Scientist: The target is a KTSC domain-containing protein from Phyllobacteriaceae, possibly just one domain of it: MKRLALSLTILLVAAPAGAVQTYDIGNMTCSQVQSILKRDGVAQLRYNSKSNPSLPIYNRYVSGSTFCSSRSIANLATVPTRDNPSCRVKICKRFGDR

The starting binder is this nanobody, numbered sequentially along the chain: QVQLVESGGGLVQAGGSLRLSCAASGSITSNSVTGWYRQAPGKQRELVAAIRGSGSTYYADSVKGRFTISRDNAKNTVYLQMNSLKPGDTAVYYCNLEDRRGGTLYEYWGQGTQVTVSS

Co-folded model of the target and the binder:
């Protein structure tokens, strides 16, 4: 019976399990967002559109190109954060066709 | 710890050519990406070209067909051959290296080299 509790405890550990985590960045600083991307490599970020604040946007961002597929490269992008409306991040962009 | 040294910038007339070099000192893995970025005054830094450890290459649309990125693995050096240069290519060019080790990304930047294209 004690072995059941240990198994459940392991499942409750909130360490990143390699799955892409989703973060609501509406109240985060740019530094916090950039630290998440550096730590996790890849994250989905949720934020509201600047042009339509009632529209949630979910996009996948990366710390660098090594977290993109072989046919993509990380390109510079911005996300709105609490302290910086143009927080610099990276997003994978597919190469153009031949 | 890796240090990047860019060279090959300078002043050139429109239609001319330059070759930039980015030499990396130190140990890097085969799971790396080297890129060239540029930043003109008053503009945001933009990715110009990149080469993966696999040899796959990327080019921004504005330079495709004019610029060629290549790597000499024996010298740990990446080159950007810039042909048919235009005044709009005027910028500071920065070498960037992403070197991923055990799931962690290490990013390095050179100090930049100025490219000026006169009309």
């Amino acid at each position: 019976m004690k072995r059941l509790a240990l198994s459940l405890t392991i499942l409750l550990v909130a360490a990143p399990a390699g799955a892409v985590q989703t973060y609501d960045i509406g109240n985060m600083t740019c530094s916090q967002v950039q630290s998440i991307l550096k730590r996790d490599g890849v994250a989905q970020l949720r934020y509201n559109s600047k042009s339509n604040p009632s529209l949630p946007i979910y996009n996948r961002y990366v710390s660098g190109s090594t977290f993109c597929s072989s046919r993509s490269i990380a390109n510079l992008a911005t996300v709105p954060t609490r302290d910086n409306p143009s927080c610099r991040v990276k997003i994978c962009k597919r190469f153009g066709d031949r | 710890q890796v240090q990047l040294v860019e060279s090959g910038g300078g002043l050139v007339q429109a239609g001319g050519s330059l070759r930039l070099s980015c030499a990396a000192s130190g140990s890097i893995t085969s799971n790396s990406v080297t890129g060239w970025y540029r930043q003109a005054p008053g503009k945001q830094r933009e990715l110009v070209a990149a080469i993966r450890g696999s040899g796959s290459t990327y080019y921004a649309d504005s330079v495709k067909g004019r610029f060629t990125i290549s790597r000499d693995n024996a010298k740990n050096t990446v080159y950007l051959q810039m042909n048919s240069l235009k005044p709009g290519d005027t910028a500071v060019y920065y070498c960037n290296l992403e070197d991923r080790r055990g799931g962690t990304l290490y990013e390095y930047w050179g100090q930049g080299t100025q490219v000026t294209v006169s009309s």

Colleague: Nothing here comes from an assay; all structures and effects on binding are a model's predictions.

Scientist: The first round mutates binder Arg52 to Tyr. This CDR2 arginine hydrogen-bonds to the backbone of target Ser65, Ser69 and Ser72. Can the variant out-bind the starting design?

Colleague: No, it is predicted to fall far short, and no reliable bound arrangement emerges. A rigid ring probably cannot reach several backbone groups as a flexible, positively charged side chain can.

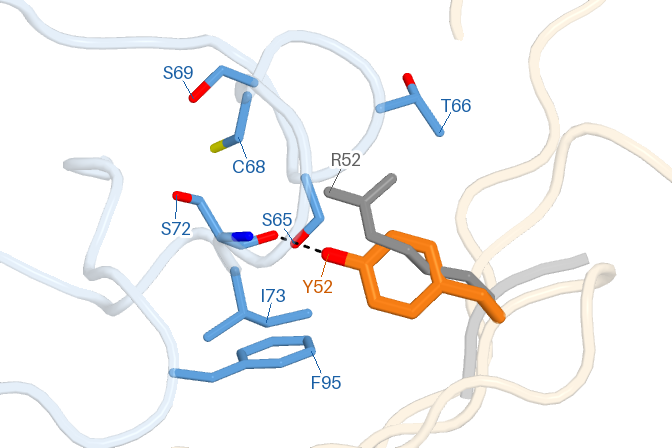
Arg52 to Tyr near target Ser65, Ser69 and Ser72, with the old side chain gray, the new one orange and target residues blue. These views use one predicted model apiece and draw its polar contacts as dashes; the text goes by what most predictions agree on, which may be fewer bonds.

Scientist: Binder Val33, in CDR1, rests against target Ser65. What is the expected effect of Val33 to Leu?

Colleague: It is expected to diminish binding. Leucine touches both Ser65 and Ile73, while binder Arg45 ends up near the like-charged target Arg88. The longer side chain may fit less comfortably despite its extra contact.

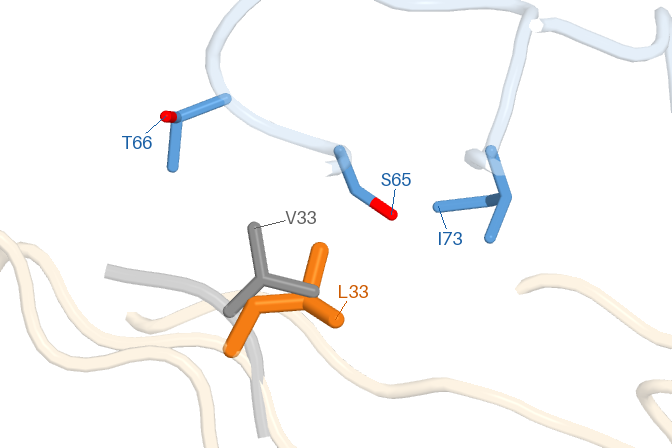
Val33 to Leu, with target Ser65, Thr66 and Ile73.

Scientist: Binder Ala50, in CDR2, lies against target Ile73. Does Ala50 to Arg retain less affinity than the best design so far?

Colleague: Yes, far less is predicted, and the model cannot place the binder with confidence. A long, charged side chain likely has no room where a methyl group meets a hydrophobic surface.

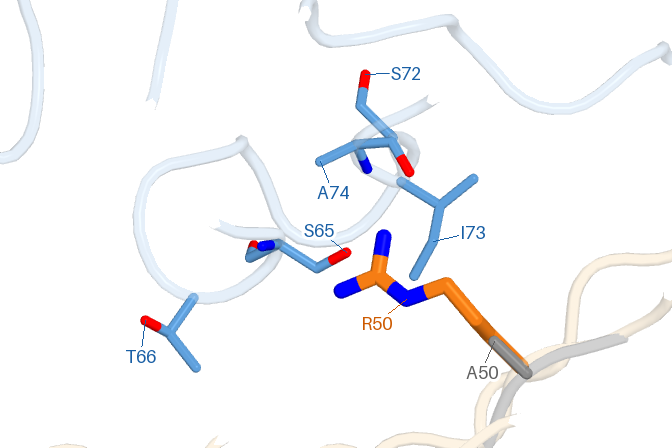
Ala50 to Arg, laid onto the earlier design's pose, with target Ser65, Ser72 and Ile73.

Scientist: In CDR3, binder Glu107 forms a salt bridge with target Lys90. Is Glu107 to Tyr a gain-of-affinity mutation?

Colleague: No, predicted affinity drops sharply, and the docking becomes uncertain. Tyrosine is neutral, so the loss of the charge pair is the likely cause.

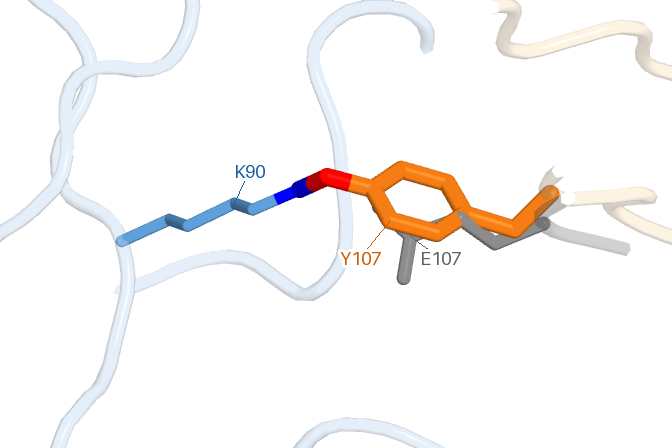
Glu107 to Tyr, with target Lys90.

Scientist: Binder Leu105, also in CDR3, contacts target Ser63 and Phe67. Is Leu105 to Pro worth synthesizing for tighter binding?

Colleague: Probably not; predicted binding looks about the same, so leucine stays. Proline keeps only the Phe67 contact, and binder Glu98 loses its salt bridge to target Lys90. Meanwhile, binder Arg52 meets target Ser70 and binder Tyr58 hydrogen-bonds to target Asn75, which may compensate.

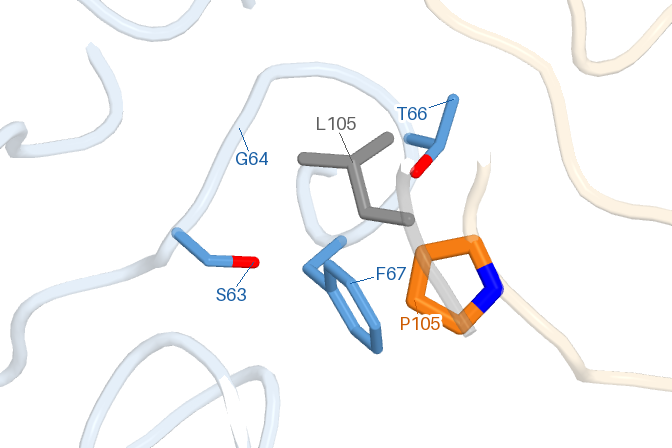
Leu105 to Pro, with target Ser63, Gly64 and Phe67.

Scientist: Binder Glu98, in CDR3, sits against target Gly64 and Ser65, hydrogen-bonds to the backbone of Ser65 and Thr66, and pairs with Lys90. Can Glu98 to Ile beat the best design so far?

Colleague: No, it falls well short in the prediction, without a dependable complex. Isoleucine's side chain offers neither hydrogen bonds nor charge, which this polar site seems to need.

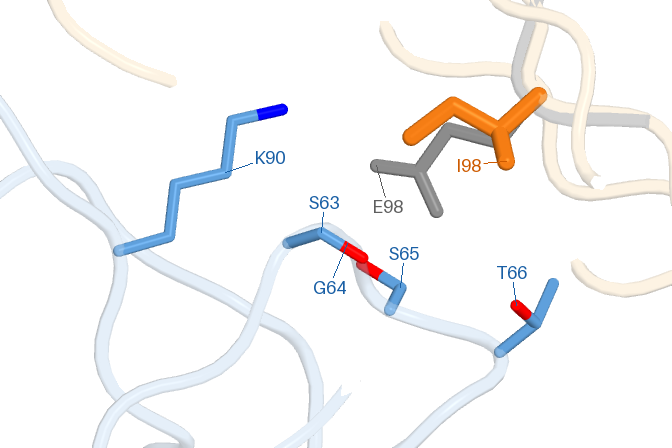
Glu98 to Ile, laid onto the earlier design's pose, with target Gly64, Ser65, Thr66 and Lys90.

Scientist: Binder Ser56, in CDR2, has no consistent contact with the target. What should I expect from Ser56 to Asp?

Colleague: Essentially no effect on binding is expected, and serine stays. Aspartate only grazes target Ser70, so its charge apparently finds no useful partner.

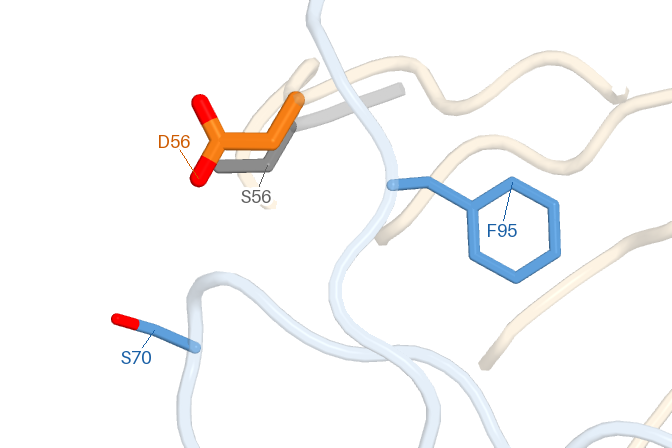
Ser56 to Asp, with target Ser70 and Phe95.

Scientist: Binder Arg100, in CDR3, leans on target Thr66 and Phe67. Does Arg100 to Tyr retain less affinity than the best design so far?

Colleague: No, it is predicted to hold much more, and becomes the best design so far. Tyrosine touches the same two residues, but an aromatic ring plausibly suits Phe67 better than a charged chain does. Elsewhere, binder Tyr37 gains a hydrogen bond to the backbone of target Ala74, and binder Asn96 gains one to target Lys90, although binder Arg45 approaches target Arg88.

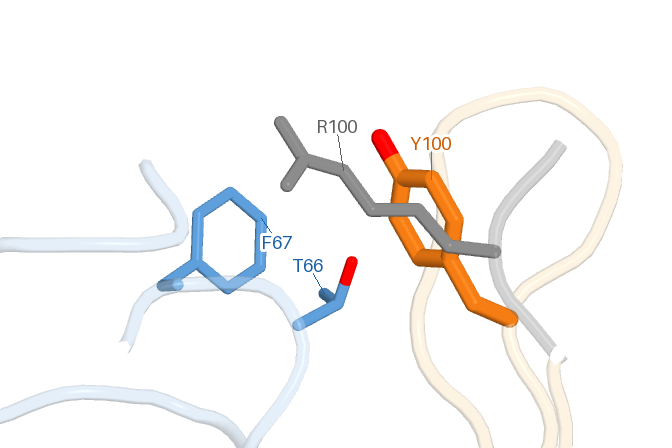
Arg100 to Tyr, with target Thr66 and Phe67.

Scientist: With Tyr100 carried forward, binder Thr104 in CDR3 touches target Lys38. Does Thr104 to Tyr gain affinity?

Colleague: No, predicted affinity is about unchanged, so threonine remains. Tyrosine also meets Lys38, and binder Trp109 picks up a contact with target Leu76. The larger side chain seems tolerated without adding much.

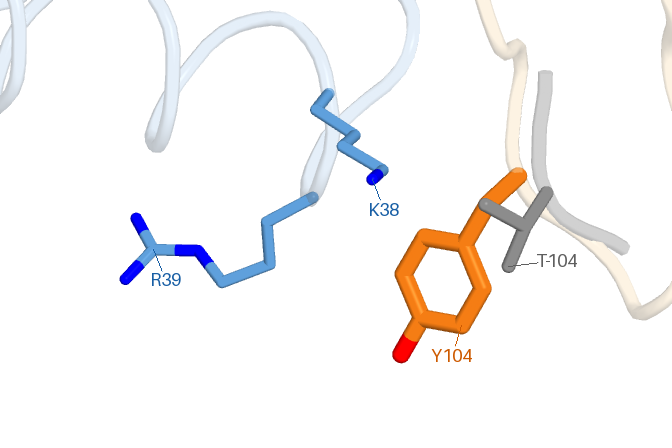
Thr104 to Tyr, with target Lys38 and Arg39.

Scientist: Binder Tyr100 lies against target Thr66 and Phe67. Would Tyr100 to Leu be worth making?

Colleague: No, it is predicted to bind far worse. Leucine reaches both residues, but binder Tyr37 loses its bond to target Ala74, and binder Arg52 its contact with target Ile73. Since tyrosine outdoes both arginine and leucine, I infer that its broad ring, perhaps with its hydroxyl, matters more than hydrophobicity alone.

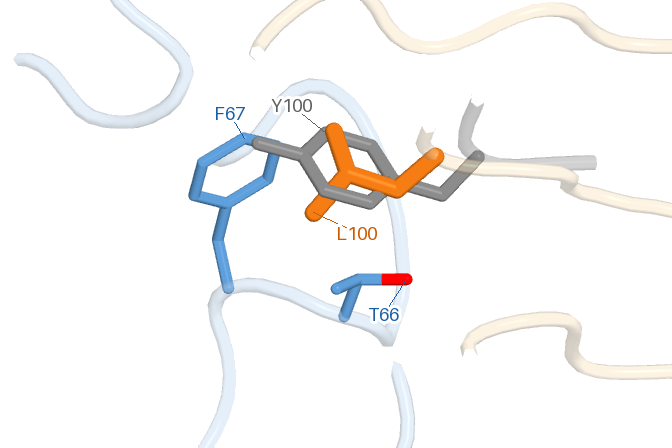
Tyr100 to Leu, with target Thr66 and Phe67.

Scientist: Binder Arg52 still makes its backbone hydrogen bonds, and now also presses against target Ser65 and Ile73. Can Arg52 to Lys out-bind the best design so far?

Colleague: No, the prediction is roughly a tie, and arginine stays. Lysine bonds to the backbone of Ser69, Ser70 and Ser72 and touches Ile73 and Phe95, while nearby contacts reshuffle. Given the tyrosine result, the site appears to want a long, flexible, positive hydrogen-bond donor.

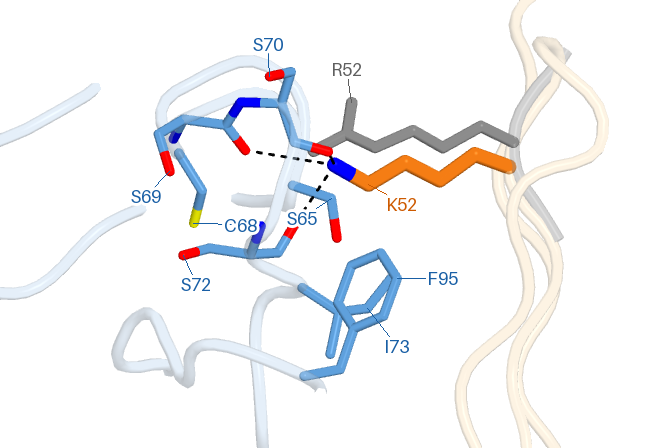
Arg52 to Lys, with target Ser65, Ser69, Ser70, Ser72, Ile73 and Phe95.

Scientist: In the best design so far, binder Leu105 contacts target Ser63 and Gly64. What is the expected effect of Leu105 to Trp?

Colleague: Binding is expected to weaken. Tryptophan keeps both contacts and hydrogen-bonds to the Ser63 backbone, while its own backbone bonds to target Lys38. However, binder Thr104 loses touch with Lys38. The bulky ring may displace the loop, at a cost the new bonds do not repay.

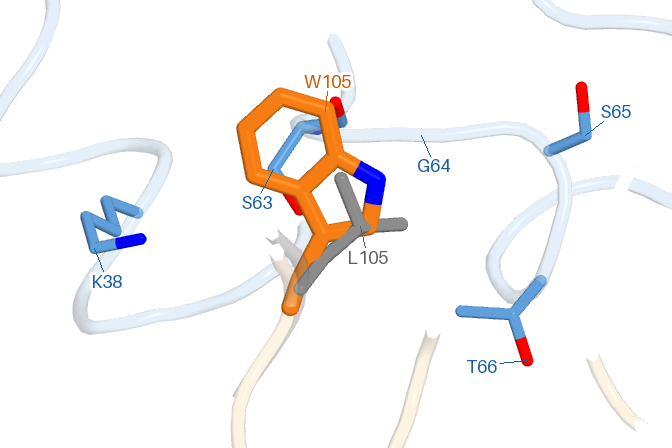
Leu105 to Trp, with target Lys38, Ser63 and Gly64.

Scientist: Starting again from binder Leu105 against target Ser63 and Gly64, does Leu105 to Phe retain less affinity?

Colleague: Yes, it is predicted to retain less. Phenylalanine touches the same pair, but binder Asn96 loses its bond to target Lys90, and binder Thr104 again leaves target Lys38. A new contact between binder Lys64 and target Arg98 evidently does not compensate. Aromatic bulk seems to unsettle CDR3 here.

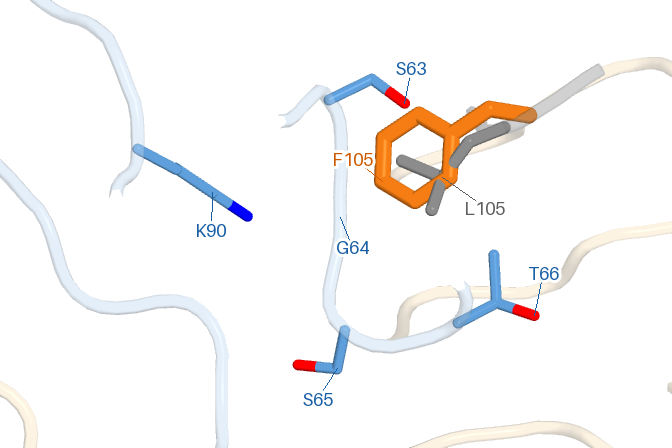
Leu105 to Phe, with target Ser63, Gly64 and Lys90.

Scientist: Binder Glu98 now hydrogen-bonds to both the backbone and side chain of target Ser65, while still touching Gly64 and pairing with Lys90. Does Glu98 to Leu improve affinity?

Colleague: No, it greatly reduces predicted affinity, leaving no convincing binding mode. Leucine is close to glutamate in size, which suggests that filling the space cannot replace the carboxylate.

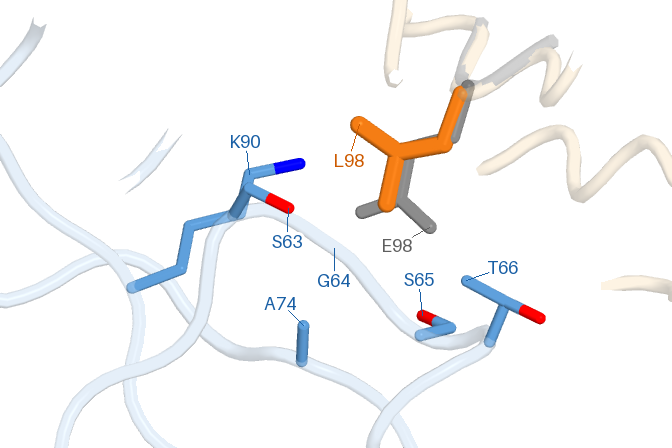
Glu98 to Leu, laid onto the earlier design's pose, with target Gly64, Ser65 and Lys90.

Scientist: Is Glu98 to Tyr, at that same binder position facing target Ser65 and Lys90, worth synthesizing?

Colleague: No, predicted binding is far worse, and the binder's placement is again uncertain. A hydroxyl can hydrogen-bond, but this one is neutral and sits on a large ring. The missing negative charge is a likely problem shared with isoleucine and leucine.

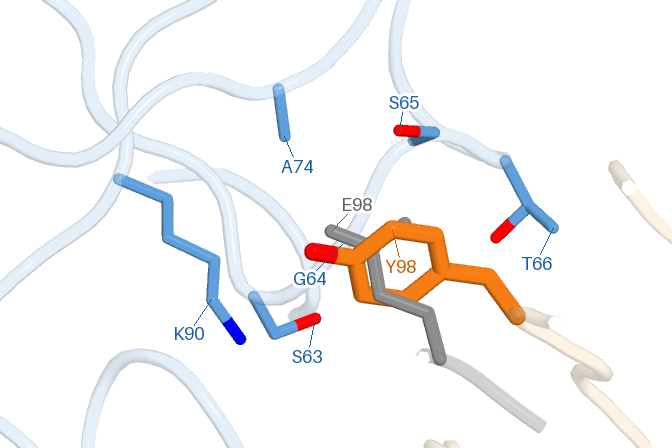
Glu98 to Tyr, with target Gly64, Ser65 and Lys90.

Scientist: Binder Tyr58, in CDR2, hydrogen-bonds to the backbone of target Ser70 and lies against Arg71, Ile73 and Phe95. Can Tyr58 to Pro beat the best design so far?

Colleague: No, it is predicted to fall short. Proline keeps only Ile73 and Phe95. Binder Arg52 and Ser56 take over bonding to Ser70, but framework Tyr37 and Arg45 lose contact with target Leu76, and Tyr37 its bond to Ala74. The smaller, restrictive residue may shift how the nanobody sits.

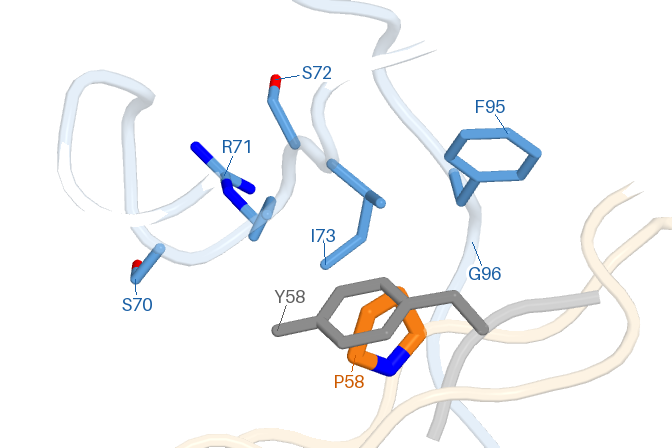
Tyr58 to Pro, with target Ser70, Arg71, Ile73 and Phe95.

Scientist: Back at binder Leu105, beside target Ser63 and Gly64, what is Leu105 to Lys expected to do?

Colleague: It is expected to diminish binding. Lysine touches Ser63 and bonds to its backbone, but brings a positive charge near target Lys90, which probably repels it. Among other shifts, binder Tyr100 loses its contact with target Phe67.

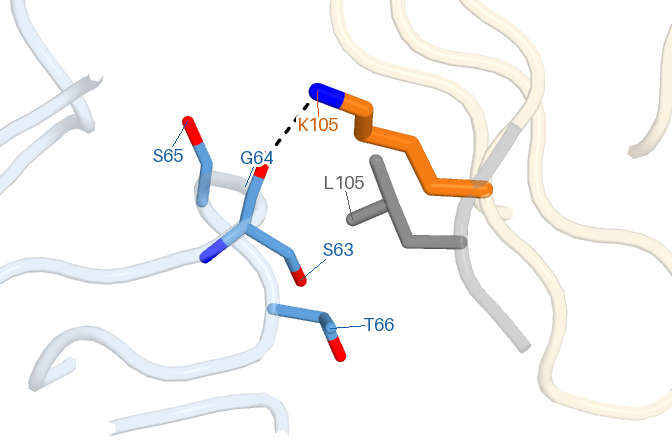
Leu105 to Lys, with target Ser63 and Gly64.

Scientist: And Leu105 to Ile, replacing that same leucine against target Ser63 and Gly64: does it retain less affinity?

Colleague: No, it is predicted to hold more, and becomes the best design so far. Isoleucine keeps both contacts and adds Phe67, while binder Tyr106 meets target Lys38. Its earlier branching probably fits this surface better than leucine's shape, without the bulk or charge of the aromatics and lysine.

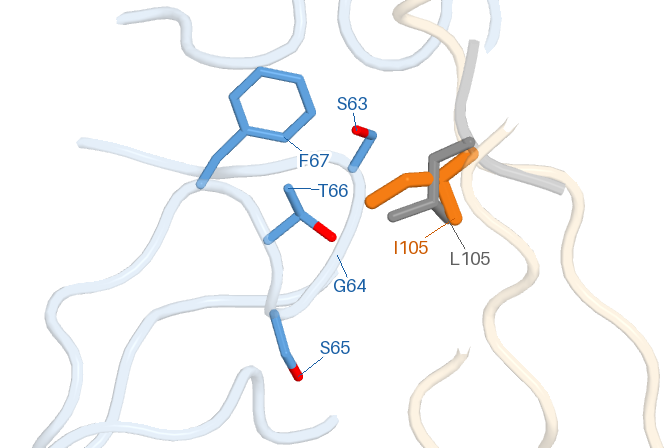
Leu105 to Ile, with target Ser63, Gly64 and Phe67.

Scientist: With Tyr100 and Ile105 in place, binder Val33 touches target Ser65 and Ile73. Is Val33 to Leu a gain in affinity in this setting?

Colleague: No, predicted affinity falls, as it did before. Leucine touches only Ile73, and binder Ala50 loses its contact there. Binder Tyr37 and Arg52 lose their bonds to target Ala74 and Ser69, respectively, though binder Tyr59 gains a backbone bond with target Gly96. Both rounds suggest that leucine crowds this spot.

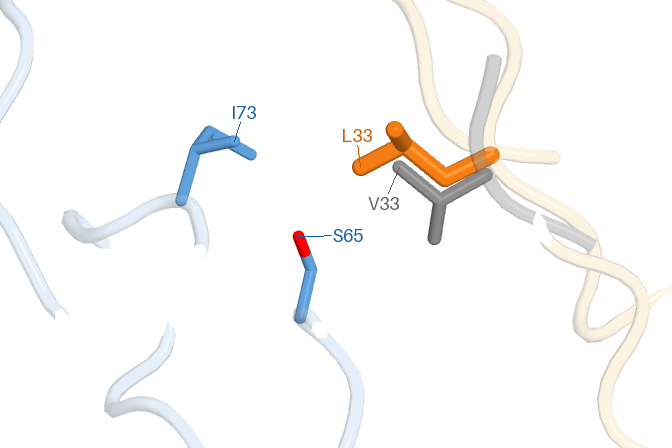
Val33 to Leu, with target Ser65 and Ile73.

Scientist: Which design comes out best overall?

Colleague: The one carrying Arg100 to Tyr and Leu105 to Ile. It is predicted to bind far better than the start, with a confidently modelled interface: QVQLVESGGGLVQAGGSLRLSCAASGSITSNSVTGWYRQAPGKQRELVAAIRGSGSTYYADSVKGRFTISRDNAKNTVYLQMNSLKPGDTAVYYCNLEDYRGGTIYEYWGQGTQVTVSS

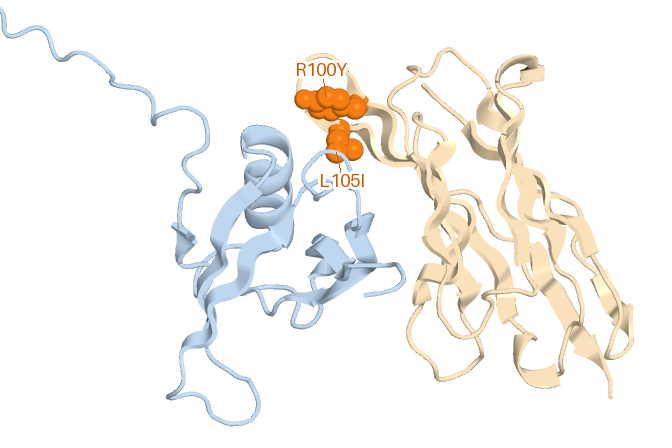
The final complex, with the target pale blue, the binder pale orange and the side chains that differ from the start as orange spheres.

Scientist: What does this target want from a binder?

Colleague: The predictions favor glutamates at binder positions 98 and 107 to pair with target Lys90, with Glu98 also hydrogen-bonding to Ser65. They favor arginine or lysine at 52 to reach the backbone around target Ser69 and Ser72. Target Phe67 is best met by tyrosine at 100 and a compact hydrophobic residue, preferably isoleucine, at 105. Around target Ile73, they favor small Val33 and Ala50 alongside the ring of Tyr58. Framework Tyr37, Arg45, Leu47 and Trp109 add contacts around target Leu76 and Ile73, but their importance is untested. Positions 56 and 104 tolerate the mutations tried, without benefit.

The predictions argue against neutral replacements for either glutamate, larger side chains at 33 or 50, tyrosine at 52, proline at 58, leucine or arginine at 100, and aromatic bulk or positive charge at 105.